User: What chemical problem does this site on the bacterial enamine deaminase RidA pose for a nanobody?

The target is MPVIKHNPKELFPQYRCYSHAMEIRGDSRMLVISGLNGYLADGKTMPESFEEQAEVIWTHIQTLLRSAGMDLHNLVSVRTYLADPSYDEANVRTRVKVLGTHEPTLTVVCCRLLDPKWKLEVEAVAAT

The starting nanobody is EVQLVESGGGLVQAGGSLRLSCVASGITFDFSVLAWYRQPPGNERDWVATIISKTKAYADSVKGRFTVSRDNAKNTLYLQMNSLEPEDTATYYCWDQRHDIWGQGTLVTVSS

Predicted complex (target, then binder):
Amino acid sequence: MPVIKHNPKELFPQYRCYSHAMEIRGDSRMLVISGLNGYLADGKTMPESFEEQAEVIWTHIQTLLRSAGMDLHNLVSVRTYLADPSYDEANVRTRVKVLGTHEPTLTVVCCRLLDPKWKLEVEAVAAT
Amino acid sequence: EVQLVESGGGLVQAGGSLRLSCVASGITFDFSVLAWYRQPPGNERDWVATIISKTKAYADSVKGRFTVSRDNAKNTLYLQMNSLEPEDTATYYCWDQRHDIWGQGTLVTVSS
């Protein structure tokens, strides 16, 4: 079932690449993805840099989507929790590189993450 | 088109060493998360090692004996395997996790 973008002109223009809303119709399958951190496959090793943690997270998202028979174009919602506002430029670069022209709904905020070594955390929802 | 090709497998006696290579064509490894997996005969594919940039992680069973590394200029991922044991016998696969591309595998047989 197609996911339908809603970007009414009555709202403000999007800043960076995203959609204001996405509608999931009919008998769709949904995949709800937990907040992910940049842990490698051992579940305890984490790269130091923001860019590496972000790449690991997006790689995990792709692996989860694939396990459900989906891909990045099925993402409808992405929420990113940054440890510091200075990471937002790198956050956007990584997301645009990964998503290309795909524009899911987005939230990006700063907050104190549970572990000080975490530079970001990302949760997502996908649908087909 | 796009492929990963492993090499360097073979027969080796216990205690020996081998170096596996995985060369990418049609893509560049760039900043990707790269991994080695192995499939022992009659068993499921098991994780061995992961690398992103300079950060590395290893399965407990290989820690201290295996070293993963990469040479982005040569578009190549390596696995140095020292102090090999018969339990290391498997087909070894490289994986570019970002692009979801697997190699065809290279067989490592460790004889006692």

Advisor: The binder has to cover exposed hydrocarbon while accommodating charges of both signs. With each chain numbered sequentially, a target helix presents acidic Glu52 and Glu55, nonpolar Val56, polar Thr59, His60 and Thr63, and basic Arg66. Lys97 lies nearby, and an adjoining loop offers Leu40, Thr45 and Pro47. Every structure and outcome here is predicted, and none is measured.

User: The starting nanobody is the incumbent, and round one applies F31Y, T50V and R98I. Its Phe31 rests against target Glu51, Glu52 and Glu55, Thr50 meets Leu40, and Arg98 forms a salt bridge with Glu55 near Lys97.

Advisor: Predicted affinity falls. Tyr31 retains only Glu55, Val50 still meets Leu40, and Ile98 makes a backbone hydrogen bond to Arg66. Losing the salt bridge may contribute, and target Glu52 also swaps its hydrogen-bond partner from Ser53 to Thr55.

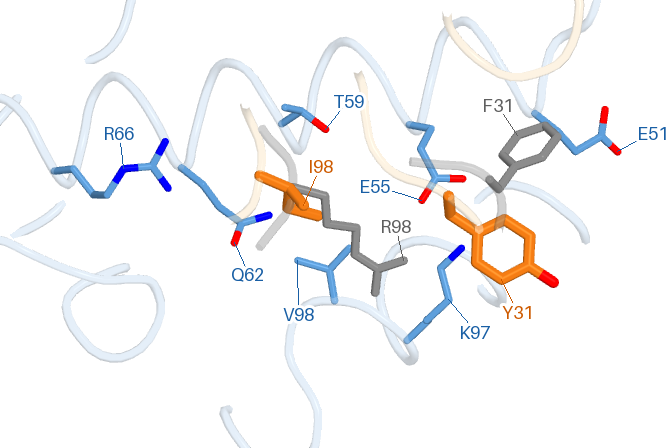
R98I and F31Y near target Glu55, Arg66 and Lys97, with old side chains gray, new ones orange and target residues blue. In every panel, a dashed line is a polar contact in that particular model; the text goes by what most predictions agree on, which may be fewer bonds.

User: What about S32T, S53I and A57Y? Binder Ser32 grazes Glu55, Ser53 hydrogen-bonds to Glu52, and Ala57 nestles against Leu40, Asp42 and Thr45.

Advisor: The set is predicted to impair binding. Thr32 gains a backbone hydrogen bond to Glu55, but Ile53 touches the glutamates with no hydroxyl to offer. Tyr57 loses Asp42 and binder Trp47 leaves the loop, suggesting that the ring's bulk shifts the nanobody.

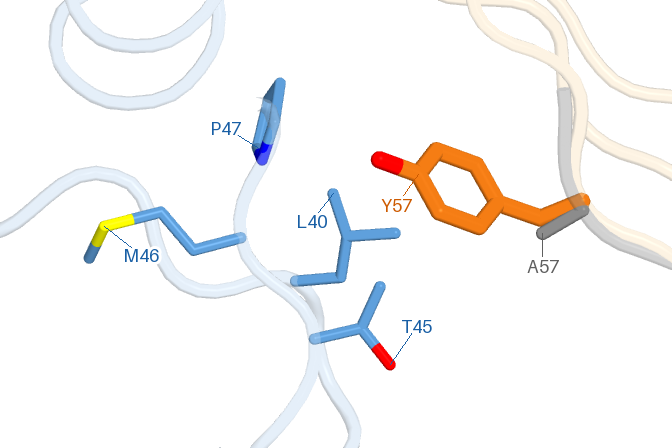
A57Y beside target Leu40, Thr45 and Pro47, with the old binder overlaid on the new pose.

User: Next is I52H alone. Binder Ile52 lies against target Glu52, Glu55 and Val56.

Advisor: It outperforms in silico and becomes the incumbent. His52 keeps those neighbors and adds a hydrogen bond to Glu55, so a ring that both fills space and donates a bond seems to suit this partly charged patch. The gain comes even though binder Arg98 and Asp100 lose their salt bridges, with Arg98 now bonding to Arg66 through the backbone.

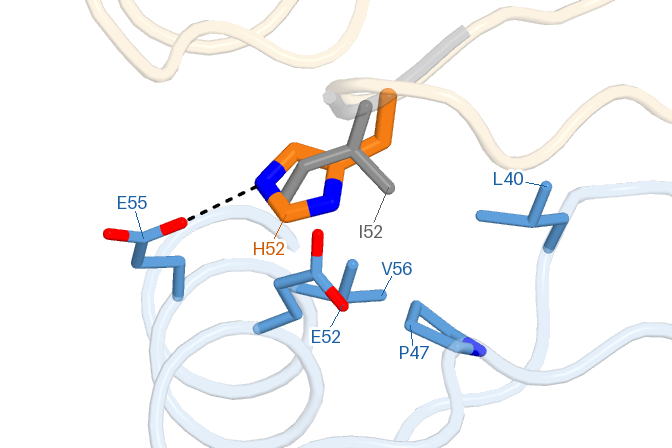
I52H among target Glu52, Glu55 and Val56.

User: And K56A? The binder's Lys56 only brushes Leu40 and Thr45.

Advisor: That is predicted to be neutral, so the incumbent stays. Ala56 is just as peripheral, which suggests the lysine contributes little.

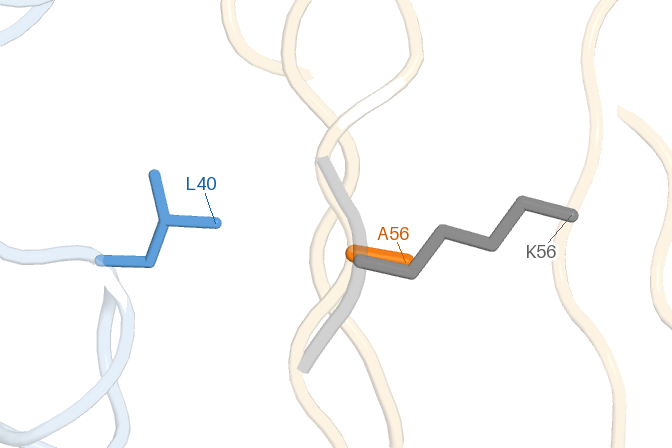
K56A near target Leu40.

User: Round five combines F31M, T50L and R98N. Binder Phe31 now touches Glu55 and Lys97, Thr50 touches Leu40, and Arg98 has its backbone bond to Arg66.

Advisor: Predicted affinity falls sharply. Met31 keeps the same partners, Leu50 spreads onto Ala41 and Asp42, and Asn98 hydrogen-bonds to Thr59. Meanwhile binder Val33 loses Val56, and Trp47 loses Ala41. The larger leucine may displace existing contacts, though its effect is not isolated.

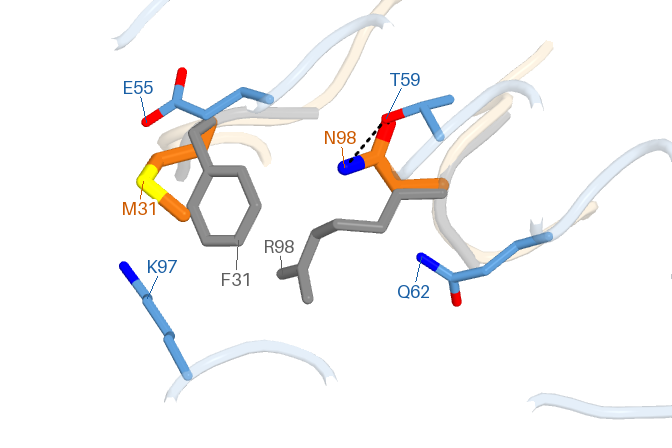
R98N and F31M near target Glu55, Thr59 and Lys97.

User: How do F31P, R98S and D100S fare? Binder Phe31 and Arg98 start as before, and Asp100 leans on Arg66.

Advisor: Together they are predicted to be deleterious. Pro31 touches Glu55 but not Lys97, Ser98 adds a hydrogen bond to Thr59, and Ser100 stays against Arg66. Removing a negative charge beside that arginine could hurt, as could a proline constraining CDR1.

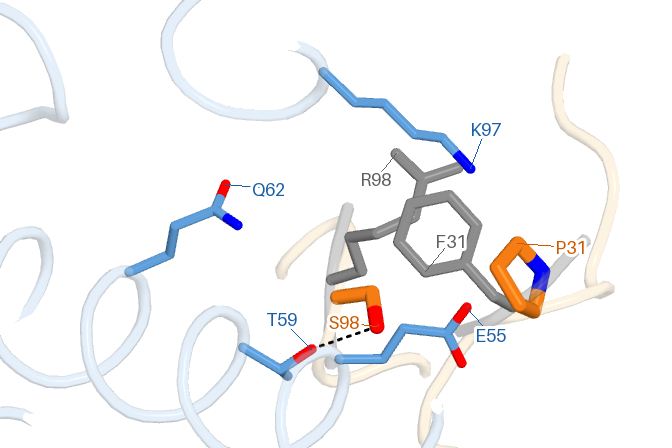
R98S and F31P near target Glu55, Thr59 and Lys97.

User: Consider F31W, A57P and Q97V. Binder Phe31 meets Glu55 and Lys97, and Ala57 the target loop. Gln97 touches Thr59, hydrogen-bonds to His60 and Thr63, and makes a backbone bond to Arg66.

Advisor: The variant underperforms badly in silico, and the prediction cannot place it reliably. Valine cannot reproduce glutamine's side-chain hydrogen bonds, but the tryptophan or proline could also be responsible.

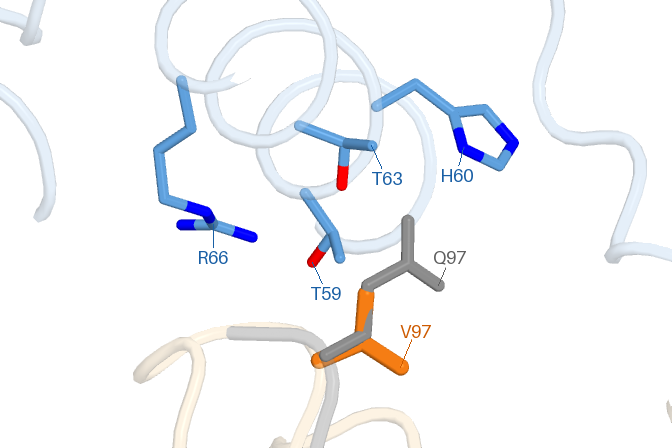
Q97V with target Thr59, His60, Thr63 and Arg66.

User: What of K56Y, Q97H and R98L? Binder Lys56 skims the loop, Gln97 holds that polar network, and Arg98 has its backbone link to Arg66.

Advisor: They are predicted to impair binding severely, leaving no trustworthy pose to inspect. Histidine is polar, but its rigid ring may not reach the partners that glutamine's flexible amide does.

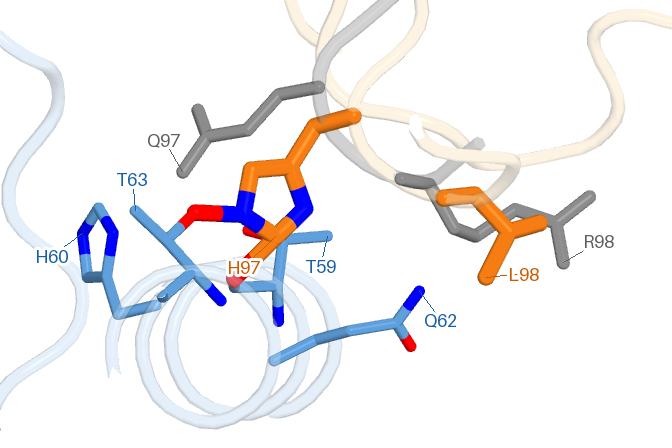
Q97H and R98L near target Thr59, His60 and Thr63.

User: Round nine brings F31R, K56A and R98L. Binder Phe31 sits against Glu55 and Lys97, Lys56 is at the margin, and Arg98 bonds to Arg66 through the backbone.

Advisor: Predicted affinity rises, and all three edits enter the incumbent. Arg31 forms a salt bridge with Glu55, Ala56 stays marginal, Leu98 keeps the backbone bond, and binder Asp100 regains its bridge to Arg66. Positive charge may be better placed at 31 than at 98. K56A was neutral alone, but the other two edits cannot be separated.

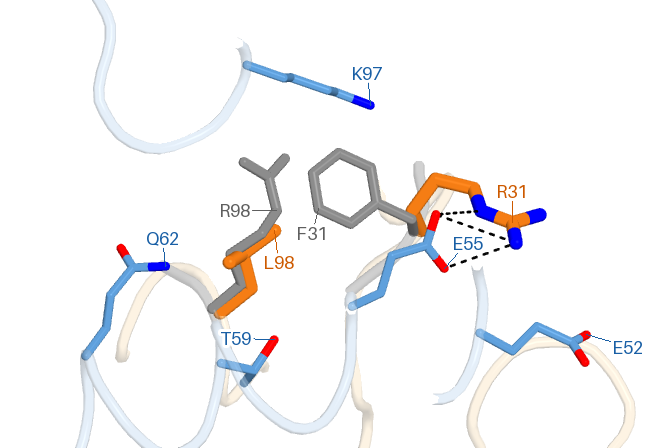
F31R and R98L near target Glu55, Thr59 and Lys97.

User: Then come R31F, H52I and Q97E. Binder Arg31 and His52 both bond to Glu55, while Gln97 bonds to His60, Thr63 and Arg66.

Advisor: This underperforms in silico. Glu97 preserves the glutamine's bonding partners, whereas Phe31 and Ile52 offer only nonpolar contact. Depriving Glu55 of its salt bridge and hydrogen bond is the likeliest cost.

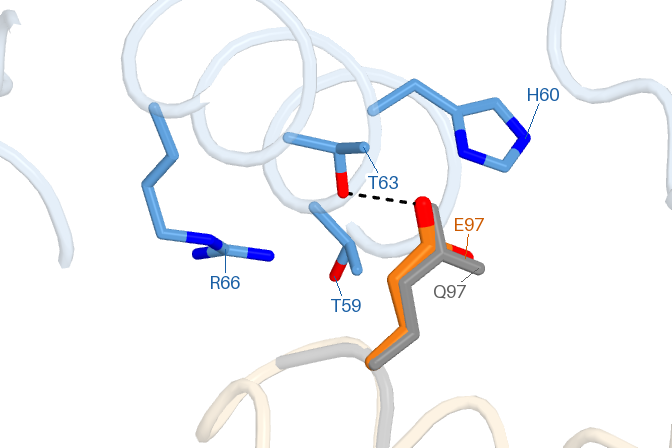
Q97E with target Thr59, His60, Thr63 and Arg66.

User: What happens with R31S, S53L and L98Y? Binder Arg31 pairs with Glu55, Ser53 hydrogen-bonds to Glu52, and Leu98 makes the backbone bond to Arg66.

Advisor: Predicted affinity drops. Ser31 hardly reaches the target, Leu53 touches Glu52 without bonding, and binder Asp100 loses its salt bridge. Tyr98 adds contact with Gln62, apparently too little to offset those polar losses.

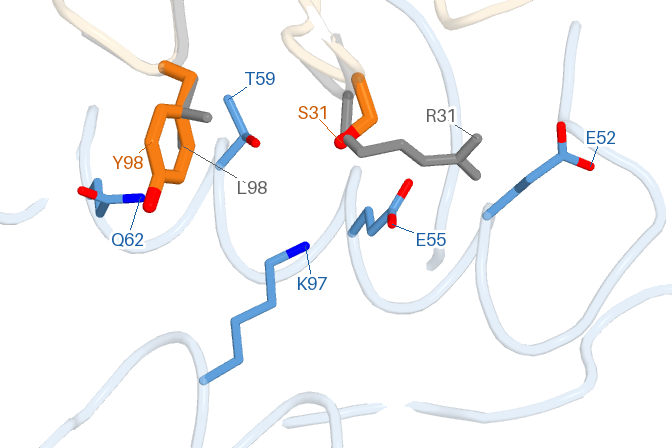
L98Y and R31S near target Glu55, Gln62 and Lys97.

User: Suppose R31S and S53L, at the same glutamate contacts, come with Q97N instead. Binder Gln97 still spans Thr59, His60, Thr63 and Arg66.

Advisor: That is predicted to be strongly deleterious, with no dependable pose. The previous round shared two of these edits and suffered less, which casts suspicion on Asn97, although position 98 also differs. Its amide is one carbon shorter and may fall short of His60 and Thr63.

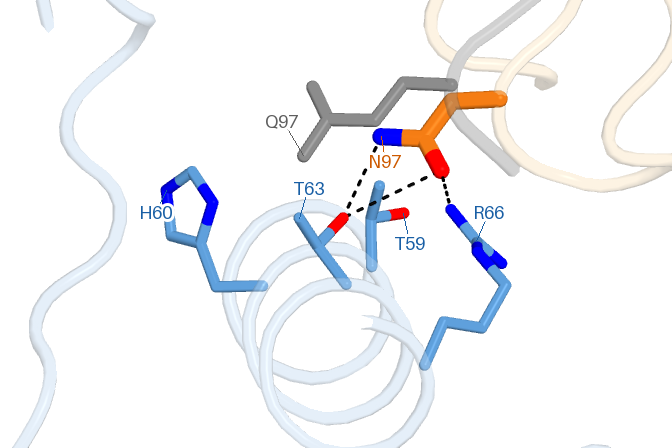
Q97N with target Thr59, His60, Thr63 and Arg66.

User: Round thirteen tries V33Y, H52G and S53Q. Binder Val33 covers Val56 and Thr59, His52 bonds to Glu55, and Ser53 to Glu52.

Advisor: Predicted affinity plunges, and the binder's placement is uncertain. Glycine removes a ring that provided both contact and a hydrogen bond, while tyrosine may be too large for valine's space against the helix.

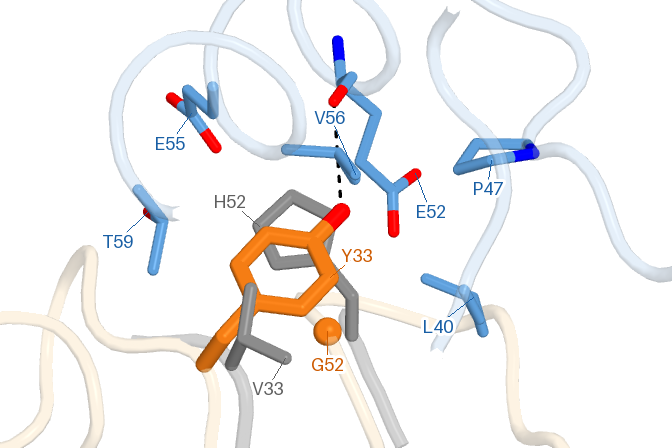
V33Y and H52G near target Glu52, Glu55, Val56 and Thr59.

User: And T55D by itself? The binder's Thr55 rests on Leu40 and Pro47.

Advisor: It is predicted to impair binding. Asp55 keeps Pro47 but loses Leu40, and binder Ala57 slips off Thr45. The new carboxylate sits near target Glu52, so repulsion probably compounds the lost nonpolar contact.

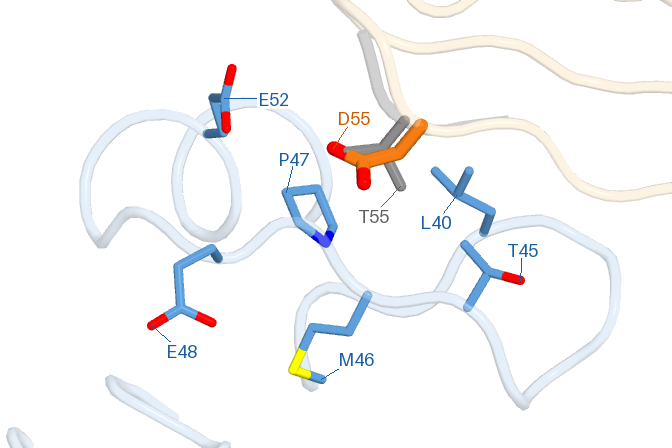
T55D near target Leu40, Pro47 and Glu52.

User: What does H99R do? Binder His99 has no consistent contact with the target.

Advisor: Predicted affinity is essentially unchanged, and the incumbent stands. Arg99 finds no lasting partner either, so its charge presumably has nothing to act on.

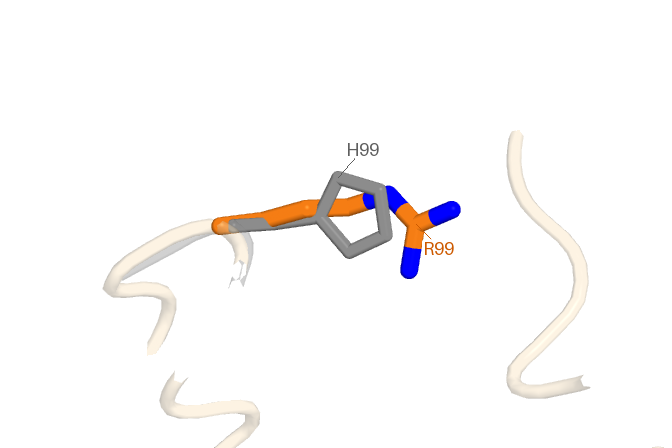
H99R, with no target residue close enough to draw.

User: Take S53D, A56Q and L98R. Binder Ser53 hydrogen-bonds to Glu52, Ala56 grazes the loop, and Leu98 links to Arg66 through the backbone.

Advisor: The combination underperforms in silico. Gln56 remains peripheral and Arg98 keeps the backbone bond, but binder Asp100 loses its salt bridge. Asp53 replaces a hydrogen-bond donor with a negative charge beside Glu52, a plausible source of repulsion.

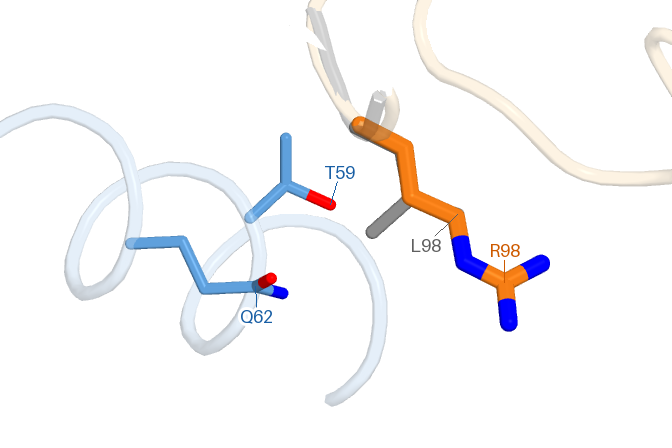
L98R near target Thr59 and Gln62.

User: How about H52N, T55I and L98H? Binder His52 contacts Glu52, Glu55 and Val56, Thr55 contacts Leu40 and Pro47, and Leu98 has the backbone bond to Arg66.

Advisor: Predicted affinity falls steeply, and no credible pose emerges. Asparagine may cover the helix less well than histidine, but there are no contacts to show which edit is responsible.

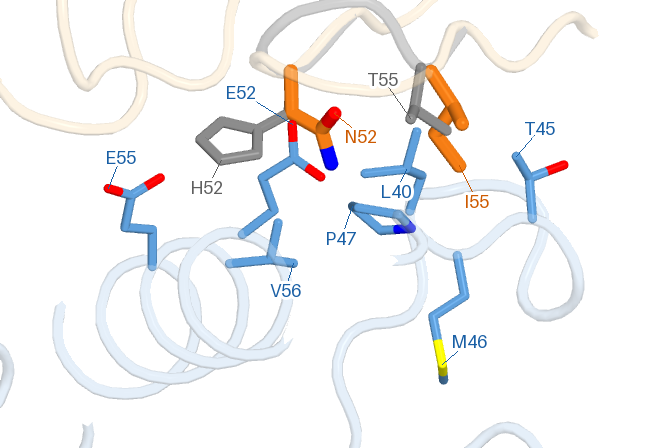
H52N and T55I near target Leu40, Pro47, Glu52 and Glu55, with the variant overlaid on the earlier design's pose.

User: Which design comes out best overall?

Advisor: The round nine incumbent, carrying F31R, I52H, K56A and R98L. It far outperforms the start in silico, with moderate confidence in its predicted interface.

Its sequence is EVQLVESGGGLVQAGGSLRLSCVASGITFDRSVLAWYRQPPGNERDWVATIHSKTAAYADSVKGRFTVSRDNAKNTLYLQMNSLEPEDTATYYCWDQLHDIWGQGTLVTVSS

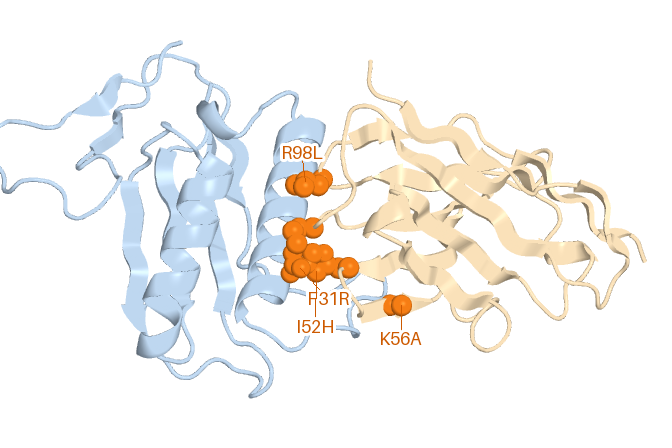
The whole final complex, with the target pale blue, the binder pale orange and side chains that differ from the start as orange spheres.

User: So what does this target want from a binder?

Advisor: The predictions favor donors and positive charge facing its glutamates: binder His52 and Arg31 for Glu55, and a small hydroxyl at 53 for Glu52. Only the histidine's benefit is isolated. Farther along the helix, they favor glutamine's reach at 97 for His60 and Thr63, and an acid at 100 for Arg66. Leu98 bonds through the backbone, while 56 and 99 appear tolerant.

Compact, uncharged residues at 33, 50, 55 and 57 cover Val56 and the Leu40 loop, helped by framework Trp47. The predictions argue against acids near target Glu52, most clearly at binder position 55. On the weaker evidence of combined edits, they also disfavor added bulk at 33, 50 or 57 and a shorter side chain at 97.